Substitutions in an antibody Fv against a bacterial VOC domain-containing protein

An aspartate sits in a loop of this bacterial VOC domain-containing protein, directly after a lysine and just ahead of a helix. The site considered here spans that loop and helix, the end of a second helix, and a nearby tyrosine and lysine. All structures and effects below are computed by a prediction model, not measured.

The target sequence is MSALDSIEIKAFVPAKDYEQSKAFYQDLGFEMCSTSEMVSYFRHGHSAFLLQSFYTKEFAENLMMHLQVKDVEAWWQHVQASGVIERYGVRAEPPQDQPWRMRDFILSDPSGVLWRIGQNI

The starting antibody Fv is VH: QVQLVQSGAEVKKPGSSVKVSCKASGYTFKHHAISWVRQAPGQGLEWMGRIFPNSGTTNYAQKFQGRVTITADKSTSTAYMELSSLRSEDTAVYYCARSGSKKSGVNALEYWGQGTTVTVSS VL: QSVLTQPPSASGTPGQRVTISCSGSSSNIGYNDVNWYQQLPGTAPKLLIYDNNKRARGVPDRFSGSKSGTSASLAISGLQSEDEADYYCAAWDYSLKALVFGGGIKLTVL

Co-folded model of the target and the binder:
């Protein structure tokens, strides 16, 4: 075992309305494991990120998050059933096959952060 | 149709608390944020805070932090705003308002309650 | 003092076009959409314009909104006596972590 072992790496995801973003990710099915005025820790299974109350348009609109899943069709049905697309007015487009051997769909968050949720094919 | 019905007018002494209710109907209560906005006599609108009923997430304007508590009861589709340590300058009409959606402005206050007059006098 | 700045009053005659201004900063109007509310005397506010320029349900097309930089405008063409009301602009402010309103503008129809 090495003192340089790492445990995980997490992105900081910006929010222009921090409490709205907390609500969005919980409605989407992430667990808010801890929260503070500045940073909240979100998890779904083995996947995690940090939501922060910092925002610039340039950062949010150029950040892309990739979530690899076992069943992209099930995730797409889940997103639609959650109601988040209409409730938060976010961009969403259904799954498509990509030339890099993945089937994915896109979903923005309320701050304009783009998620690509996909399955290897 | 969406409707927000608030509790009746209140007369309070300085130093006491008031709790105003906002009963929602005509939509799925947990799907929309509820804000509280007040208006002192002859004055403008002032946002106090907001709750997202599904998650229970709240946030408050800095001016009211520590004095306001906003809650929601999903089983009765009712939001509450409690303001403590009342002063004469808290005399106002208090409104609840529901957020919109993609088709009506997610960050807009689309539906408003009728208002609740709270009078603080000694 | 309101975070968004509006003139305290405006006036016009029936049929005239009037424009109501709202000035903010990068942390509110600059980053966020502007909504407009109409408040008739003795009533609750009513959503008039959302997302800068979209009319709420039931709002006549003589009401229009626009936004440029950190400023927003509400225009009322073909002014009618029932348009006499207070008008508020509003936007989310990222820095204050709050919804902020303008001070309101009383529109008088002469």
């Amino acid at each position: 075992m090495s003192a340089l072992d790492s445990i995980e790496i997490k992105a900081f995801v910006p929010a222009k309305d921090y409490e709205q973003s907390k609500a969005f990710y919980q409605d989407l099915g992430f667990e808010m494991c801890s929260t503070s005025e500045m940073v909240s820790y979100f998890r779904h299974g083995h996947s995690a990120f940090l939501l922060q109350s910092f925002y610039t348009k340039e950062f949010a609109e150029n950040l892309m998050m990739h979530l690899q899943v076992k069943d992209v069709e099930a995730w797409w049905q889940h997103v639609q059933a959650s109601g988040v697309i209409e409730r938060y007015g976010v961009r969403a487009e259904p799954p498509q096959d990509q030339p890099w051997r993945m089937r994915d769909f896109i979903l923005s968050d309320p701050s304009g952060v783009l998620w690509r949720i996909g399955q290897n094919i | 149709q969406v409707q927000l019905v608030q509790s009746g007018a209140e007369v309070k002494k300085p130093g006491s608390s008031v709790k105003v209710s906002c009963k929602a109907s005509g939509y799925t209560f947990k799907h929309h944020a509820i804000s509280w906005v007040r208006q002192a006599p002859g004055q403008g609108l002032e946002w106090m805070g907001r709750i997202f009923p599904n998650s229970g997430t709240t946030n408050y304007a800095q001016k009211f932090q520590g004095r306001v508590t906003i809650t929601a009861d999903k089983s009765t589709s009712t939001a509450y705003m409690e303001l403590s340590s009342l002063r004469s300058e808290d005399t106002a009409v208090y409104y609840c308002a529901r957020s919109g959606s993609k088709k009506s402005g997610v960050n807009a206050l689309e539906y408003w309650g009728q208002g609740t007059t709270v009078t603080v006098s000694s | 003092q309101s975070v968004l700045t509006q003139p305290p009053s405006a006036s016009g005659t029936p049929g005239q076009r009037v424009t109501i201004s709202c000035s903010g900063s990068s942390s509110n109007i600059g980053y966020n959409d502007v909504n407009w509310y109409q408040q008739l005397p003795g009533t609750a506010p009513k959503l008039l314009i959302y997302d800068n320029n979209k009319r709420a349900r039931g709002v006549p097309d003589r009401f229009s909104g626009s936004k440029s930089g950190t400023s927003a405008s509400l225009a009322i063409s073909g002014l009618q006596s029932e348009d006499e009301a207070d008008y508020y602009c509003a936007a989310w402010d990222y820095s204050l972590k709050a919804l902020v309103f303008g001070g309101g503008i009383k529109l008088t129809v002469l």

Binder residues carry H: for the heavy chain or L: for the light chain, and residues without a prefix belong to the target. Numbering runs sequentially along each chain and follows no antibody scheme. Each mutant is compared with the parent, meaning the best design so far.

At the start, the aspartate, Asp17, forms a salt bridge with H:Arg50 and touches L:Trp92. CDR-H2 lies along the helix from Glu19 to Asp27, CDR-H1 and CDR-H3 meet the stretch from Glu86 to Gly89, and the light chain reaches Lys16, Tyr55 and Lys57.

Following H:S55N, the target is predicted to be bound far worse than by the parent. In CDR-H2, H:Ser55 rests against Gln26. The larger amide may not fit so close to the helix, but the mutant cannot be placed reliably on the target, so crowding is only an inference.

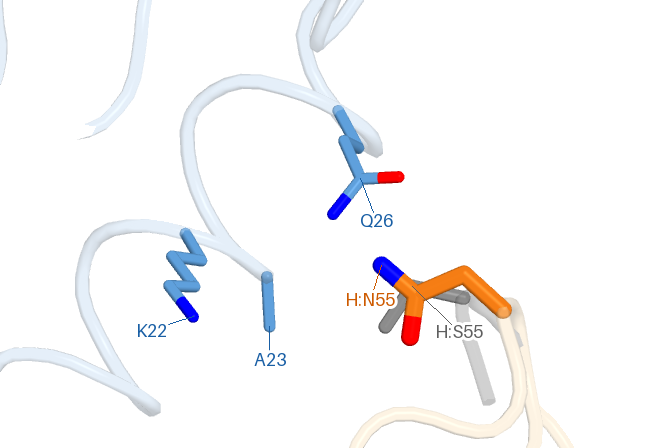
H:S55N overlaid on the parent's pose, with the old side chain gray, the new one orange, and target residues Lys22, Ala23 and Gln26 blue. Each close-up shows one of several predicted models, with close polar atoms joined by dashes; the text goes by what most predictions agree on, which may be fewer bonds.

Applied to this binder, H:T57E is predicted to be highly detrimental to binding. H:Thr57, also in CDR-H2, lies against Glu19 and Lys22. The mutant's position is uncertain, though repulsion between the new carboxylate and Glu19 is a plausible cause.

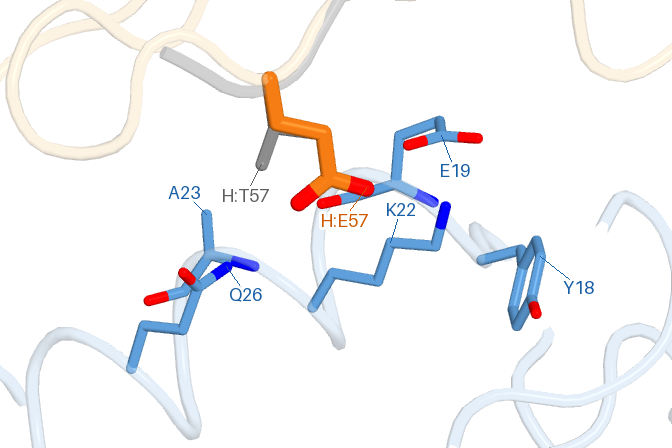
H:T57E overlaid on the parent's pose, near Glu19, Lys22 and Gln26.

The double mutant H:V106Q with L:N32Q is expected to bind far less strongly than the parent. H:Val106 in CDR-H3 sits against Tyr88, while L:Asn32 in CDR-L1 only grazes Lys16. A long polar side chain may be a poor replacement for valine beside an aromatic ring, but no dependable complex emerges, and this pair alone cannot assign the blame.

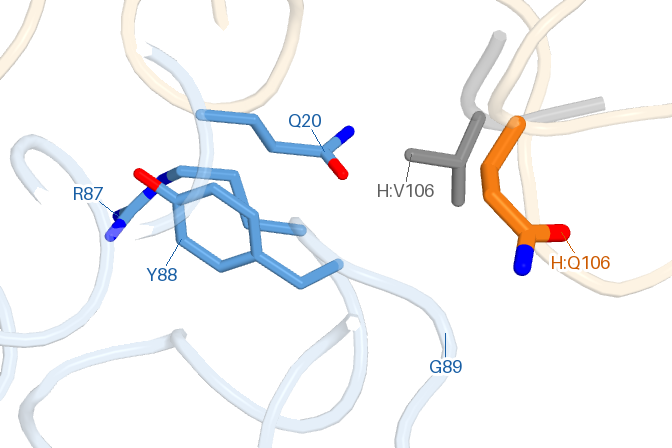
H:V106Q with Gln20, Arg87, Tyr88 and Gly89.

For H:V106T, the computed verdict is an impaired binder. Threonine keeps valine's branched shape and its contact with Tyr88, but trades a methyl for a hydroxyl. The likely lesson is that this contact prefers a nonpolar surface. The starting design remains the parent.

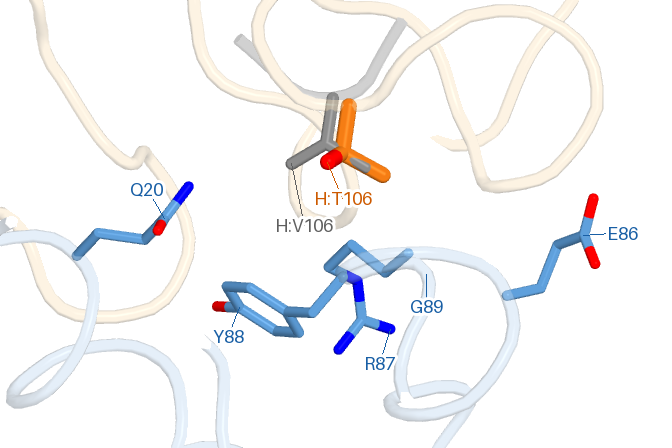
H:V106T with Tyr88 and its neighbours.

With H:H31N and H:N107Y together, predicted binding improves. In CDR-H1, H:Asn31 still hydrogen bonds to Arg87, but gives up the histidine's packing and backbone hydrogen bond there. In CDR-H3, H:Tyr107 preserves the asparagine's hydrogen bond to Gln20 and also reaches Asp17, lying against it and hydrogen bonding to it. Nearby, H:Phe52 exchanges Glu19 for Tyr88, H:Asn54 settles against Asp27, and H:Thr57 meets Ala23.

A tyrosine hydroxyl is a good partner for a carboxylate, which makes the Asp17 contact an attractive explanation, but neither substitution is tested alone. Both are carried forward.

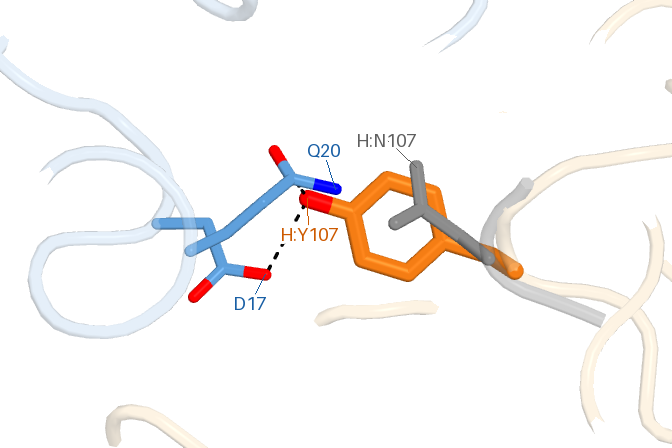
H:N107Y with Asp17 and Gln20.

After L:K97Q, the target is expected to be bound better than by the parent. In CDR-L3, L:Lys97 hydrogen bonds to Ser53, whereas the glutamine bonds to the backbone of Lys16 and Tyr18, on either side of Asp17. An amide can both donate and accept hydrogen bonds, which probably suits this stretch of main chain. Elsewhere, H:Ser55 takes over the Ala23 contact from H:Thr57, and H:Lys103 gains a backbone hydrogen bond to Glu86. This mutant becomes the parent.

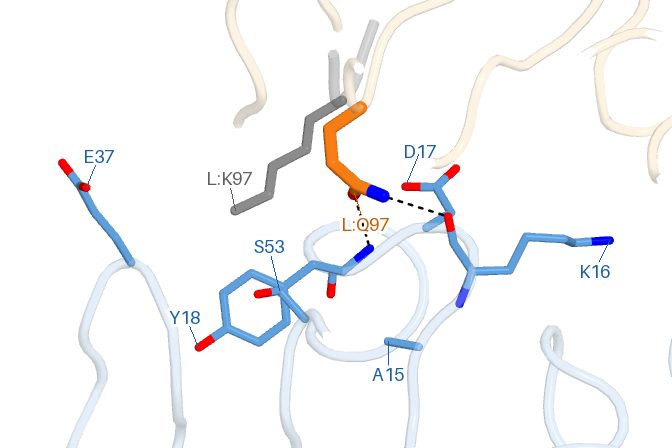
L:K97Q with Lys16, Asp17, Tyr18 and Ser53.

In this background, L:Y31F is predicted to be very harmful to binding. L:Tyr31 of CDR-L1 leans on Lys57, and phenylalanine removes only its hydroxyl. A polar group may be needed near the lysine, but the mutant has no trustworthy placement, and the parent's contact does not explain so large a loss.

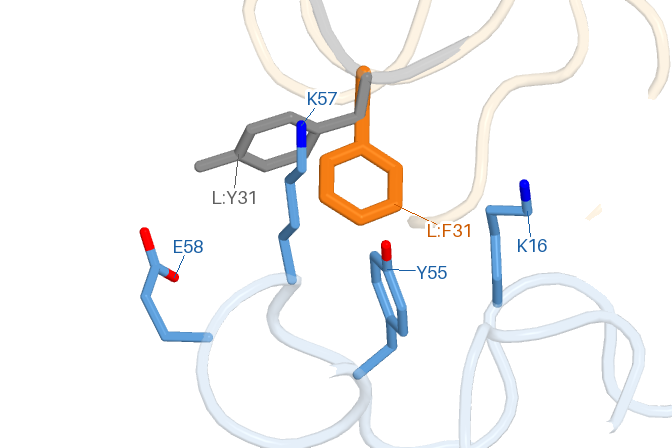
L:Y31F overlaid on the parent's pose, near Tyr55, Lys57 and Glu58.

Taken alone, L:N32Q is modelled to bind about as strongly as the parent. L:Asn32 now hydrogen bonds to Lys16, while the longer glutamine merely brushes Lys16 and Tyr55, so that bond appears dispensable. This points to H:V106Q as the likelier problem in the earlier pair, although the background has since changed. The asparagine stays.

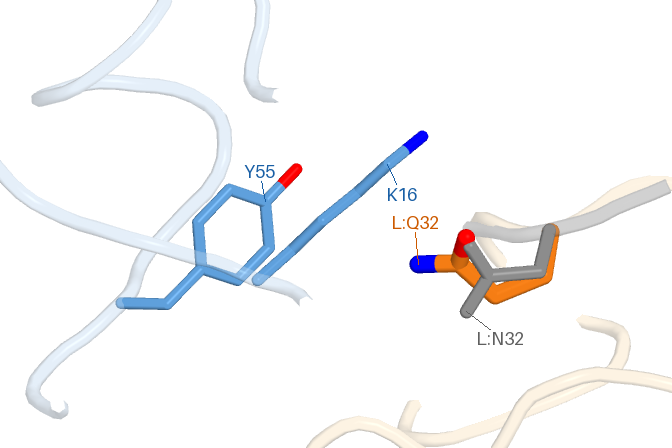
L:N32Q with Lys16 and Tyr55.

For L:Y31D, the prediction is an improved binder. Aspartate lies against Lys57 as the tyrosine does. H:Thr57 regains Ala23 and H:Tyr107 touches Lys16, while L:Asn32 loses its hydrogen bond to Lys16. No salt bridge to Lys57 is modelled, but a negative charge near that lysine is plausibly favourable. Read alongside the phenylalanine mutant, this suggests that polarity matters more here than a ring. L:Y31D joins the parent.

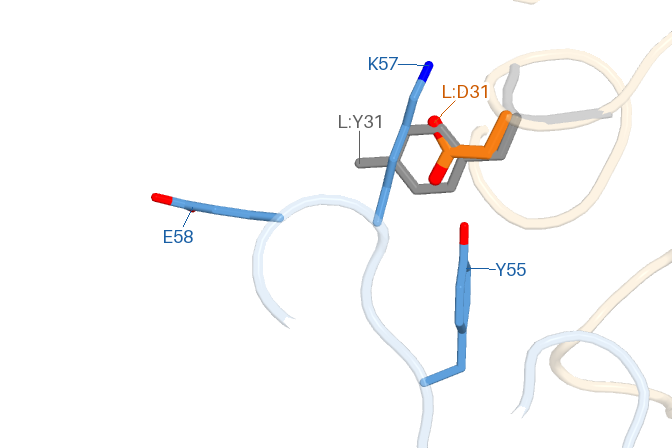
L:Y31D with Tyr55, Lys57 and Glu58.

With H:K30W, predicted binding holds steady. H:Lys30 in CDR-H1 hardly reaches Arg87. The tryptophan mutant makes a backbone hydrogen bond to that arginine, while H:Tyr107 loses touch with Lys16. The large ring finds no packing partner on the target, which may be why it adds nothing, and it is not kept.

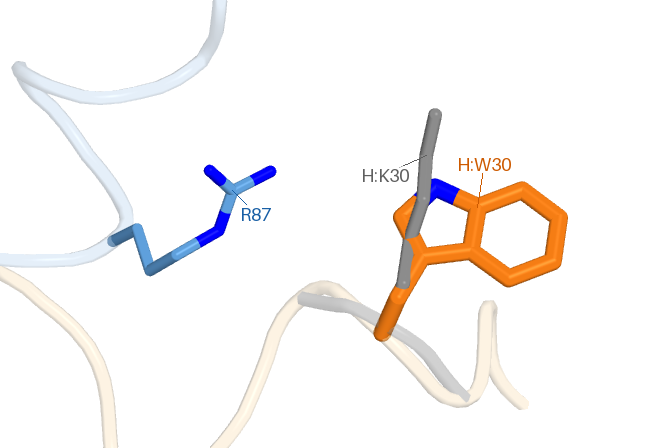
H:K30W with Arg87.

Following H:K102Y, the target is predicted to be held far more weakly than by the parent. H:Lys102 in CDR-H3 lies across Glu86 and Gly89, pairs its backbone with that of Glu86, and hydrogen bonds to the backbone of Val90. Tyrosine retains the packing but loses the hydrogen bonds, and neighbouring H:Ser101 lets go of Glu86. A flexible, positive side chain suits the exposed carbonyls at a helix end, and the rigid ring probably displaces this part of the loop. The lysine stays.

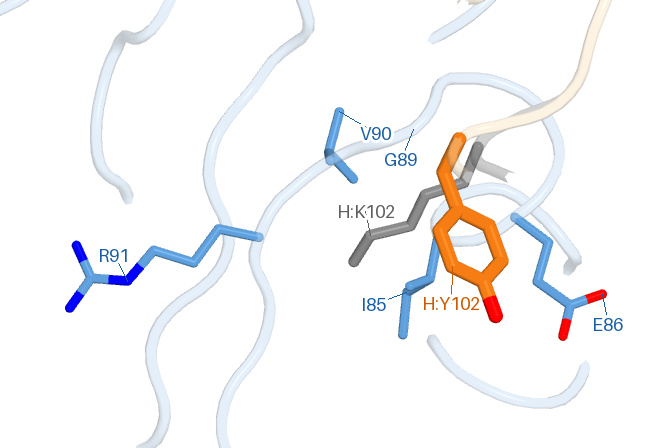
H:K102Y with Glu86, Gly89 and Val90.

Applied to the same parent, H:S101D is predicted to be roughly neutral. H:Ser101 touches Glu86 and hydrogen bonds to it. Aspartate instead sets a negative charge beside that glutamate, and the contact of H:Tyr107 with Lys16 disappears. These changes look unfavourable and do not explain the tolerance. The serine is retained.

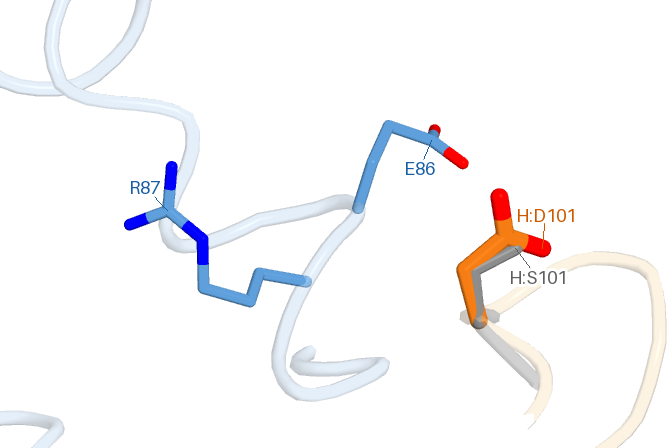
H:S101D with Glu86 and Arg87.

The H:R50E mutant is computed to bind far less strongly than the parent. The salt bridge from CDR-H2 to Asp17 gives way to carboxylates facing each other, and H:Tyr107 also loses its hydrogen bond to Asp17. New contacts with Lys16 from L:Asn32 and L:Trp92 do not compensate. Charge reversal seems to disrupt the network around the aspartate, and the arginine stays.

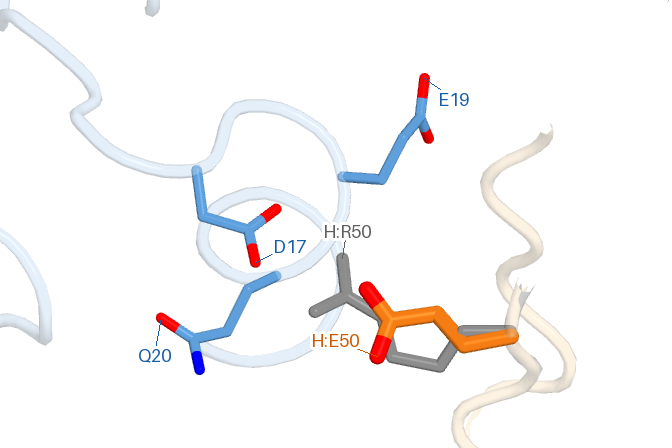
H:R50E with Asp17, Glu19 and Gln20.

For H:T57F, the computed verdict is an equivalent binder. In this parent, H:Thr57 touches Glu19 and Ala23 and hydrogen bonds to Gln26. Phenylalanine spreads over Lys22, Ala23, Gln26 and Met32, and H:Phe52 returns to Glu19, but H:Asn54 no longer packs against Asp27, nor H:Tyr107 against Lys16. Gains and losses apparently cancel, and the threonine is kept. Since a large ring is tolerated, the earlier glutamate probably suffers from its charge more than its size.

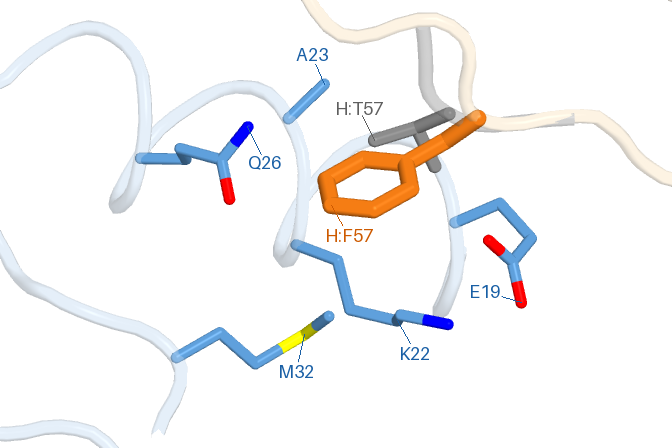
H:T57F with Lys22, Ala23, Gln26 and Met32.

The best design of the series carries H:H31N, H:N107Y, L:Y31D and L:K97Q. Its interface is modelled with confidence, and it is predicted to bind far better than the start.

Its sequence is VH: QVQLVQSGAEVKKPGSSVKVSCKASGYTFKNHAISWVRQAPGQGLEWMGRIFPNSGTTNYAQKFQGRVTITADKSTSTAYMELSSLRSEDTAVYYCARSGSKKSGVYALEYWGQGTTVTVSS VL: QSVLTQPPSASGTPGQRVTISCSGSSSNIGDNDVNWYQQLPGTAPKLLIYDNNKRARGVPDRFSGSKSGTSASLAISGLQSEDEADYYCAAWDYSLQALVFGGGIKLTVL

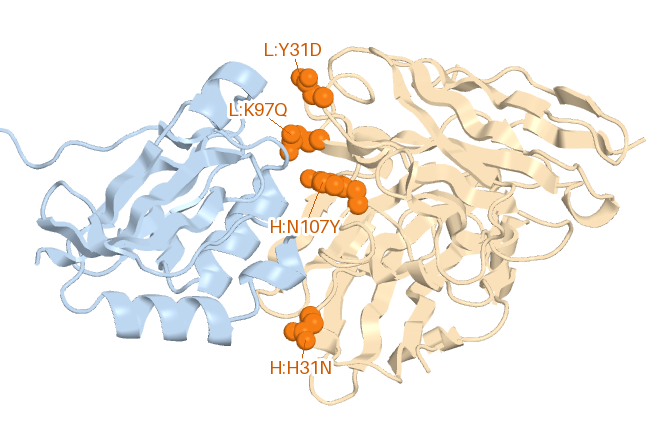
The whole final complex, with the target pale blue, the binder pale orange, and the side chains that differ from the start as orange spheres.

The predictions favour a binder that surrounds Asp17 with complementary groups: a positive charge at H:50, an amide at L:97 for the flanking backbone, and a tyrosine at H:107, whose support comes only in combination with H:Asn31. At the second helix, they favour lysine at H:102 for the backbone around Glu86 and Val90, and a compact nonpolar residue at H:106 against Tyr88. They also prefer a small serine at H:55 and a polar residue at L:31 beside Lys57, with aspartate the best of those tried. H:Phe52, L:Trp92 and L:Tyr94 supply aromatic packing, though no mutant tests them.

H:30, H:57, H:101 and L:32 each tolerate a substitution without predicted gain. The changes to avoid, on these predictions, are an acid at H:50 or H:57 facing Asp17 or Glu19, asparagine at H:55, a polar residue at H:106, tyrosine at H:102, and phenylalanine at L:31.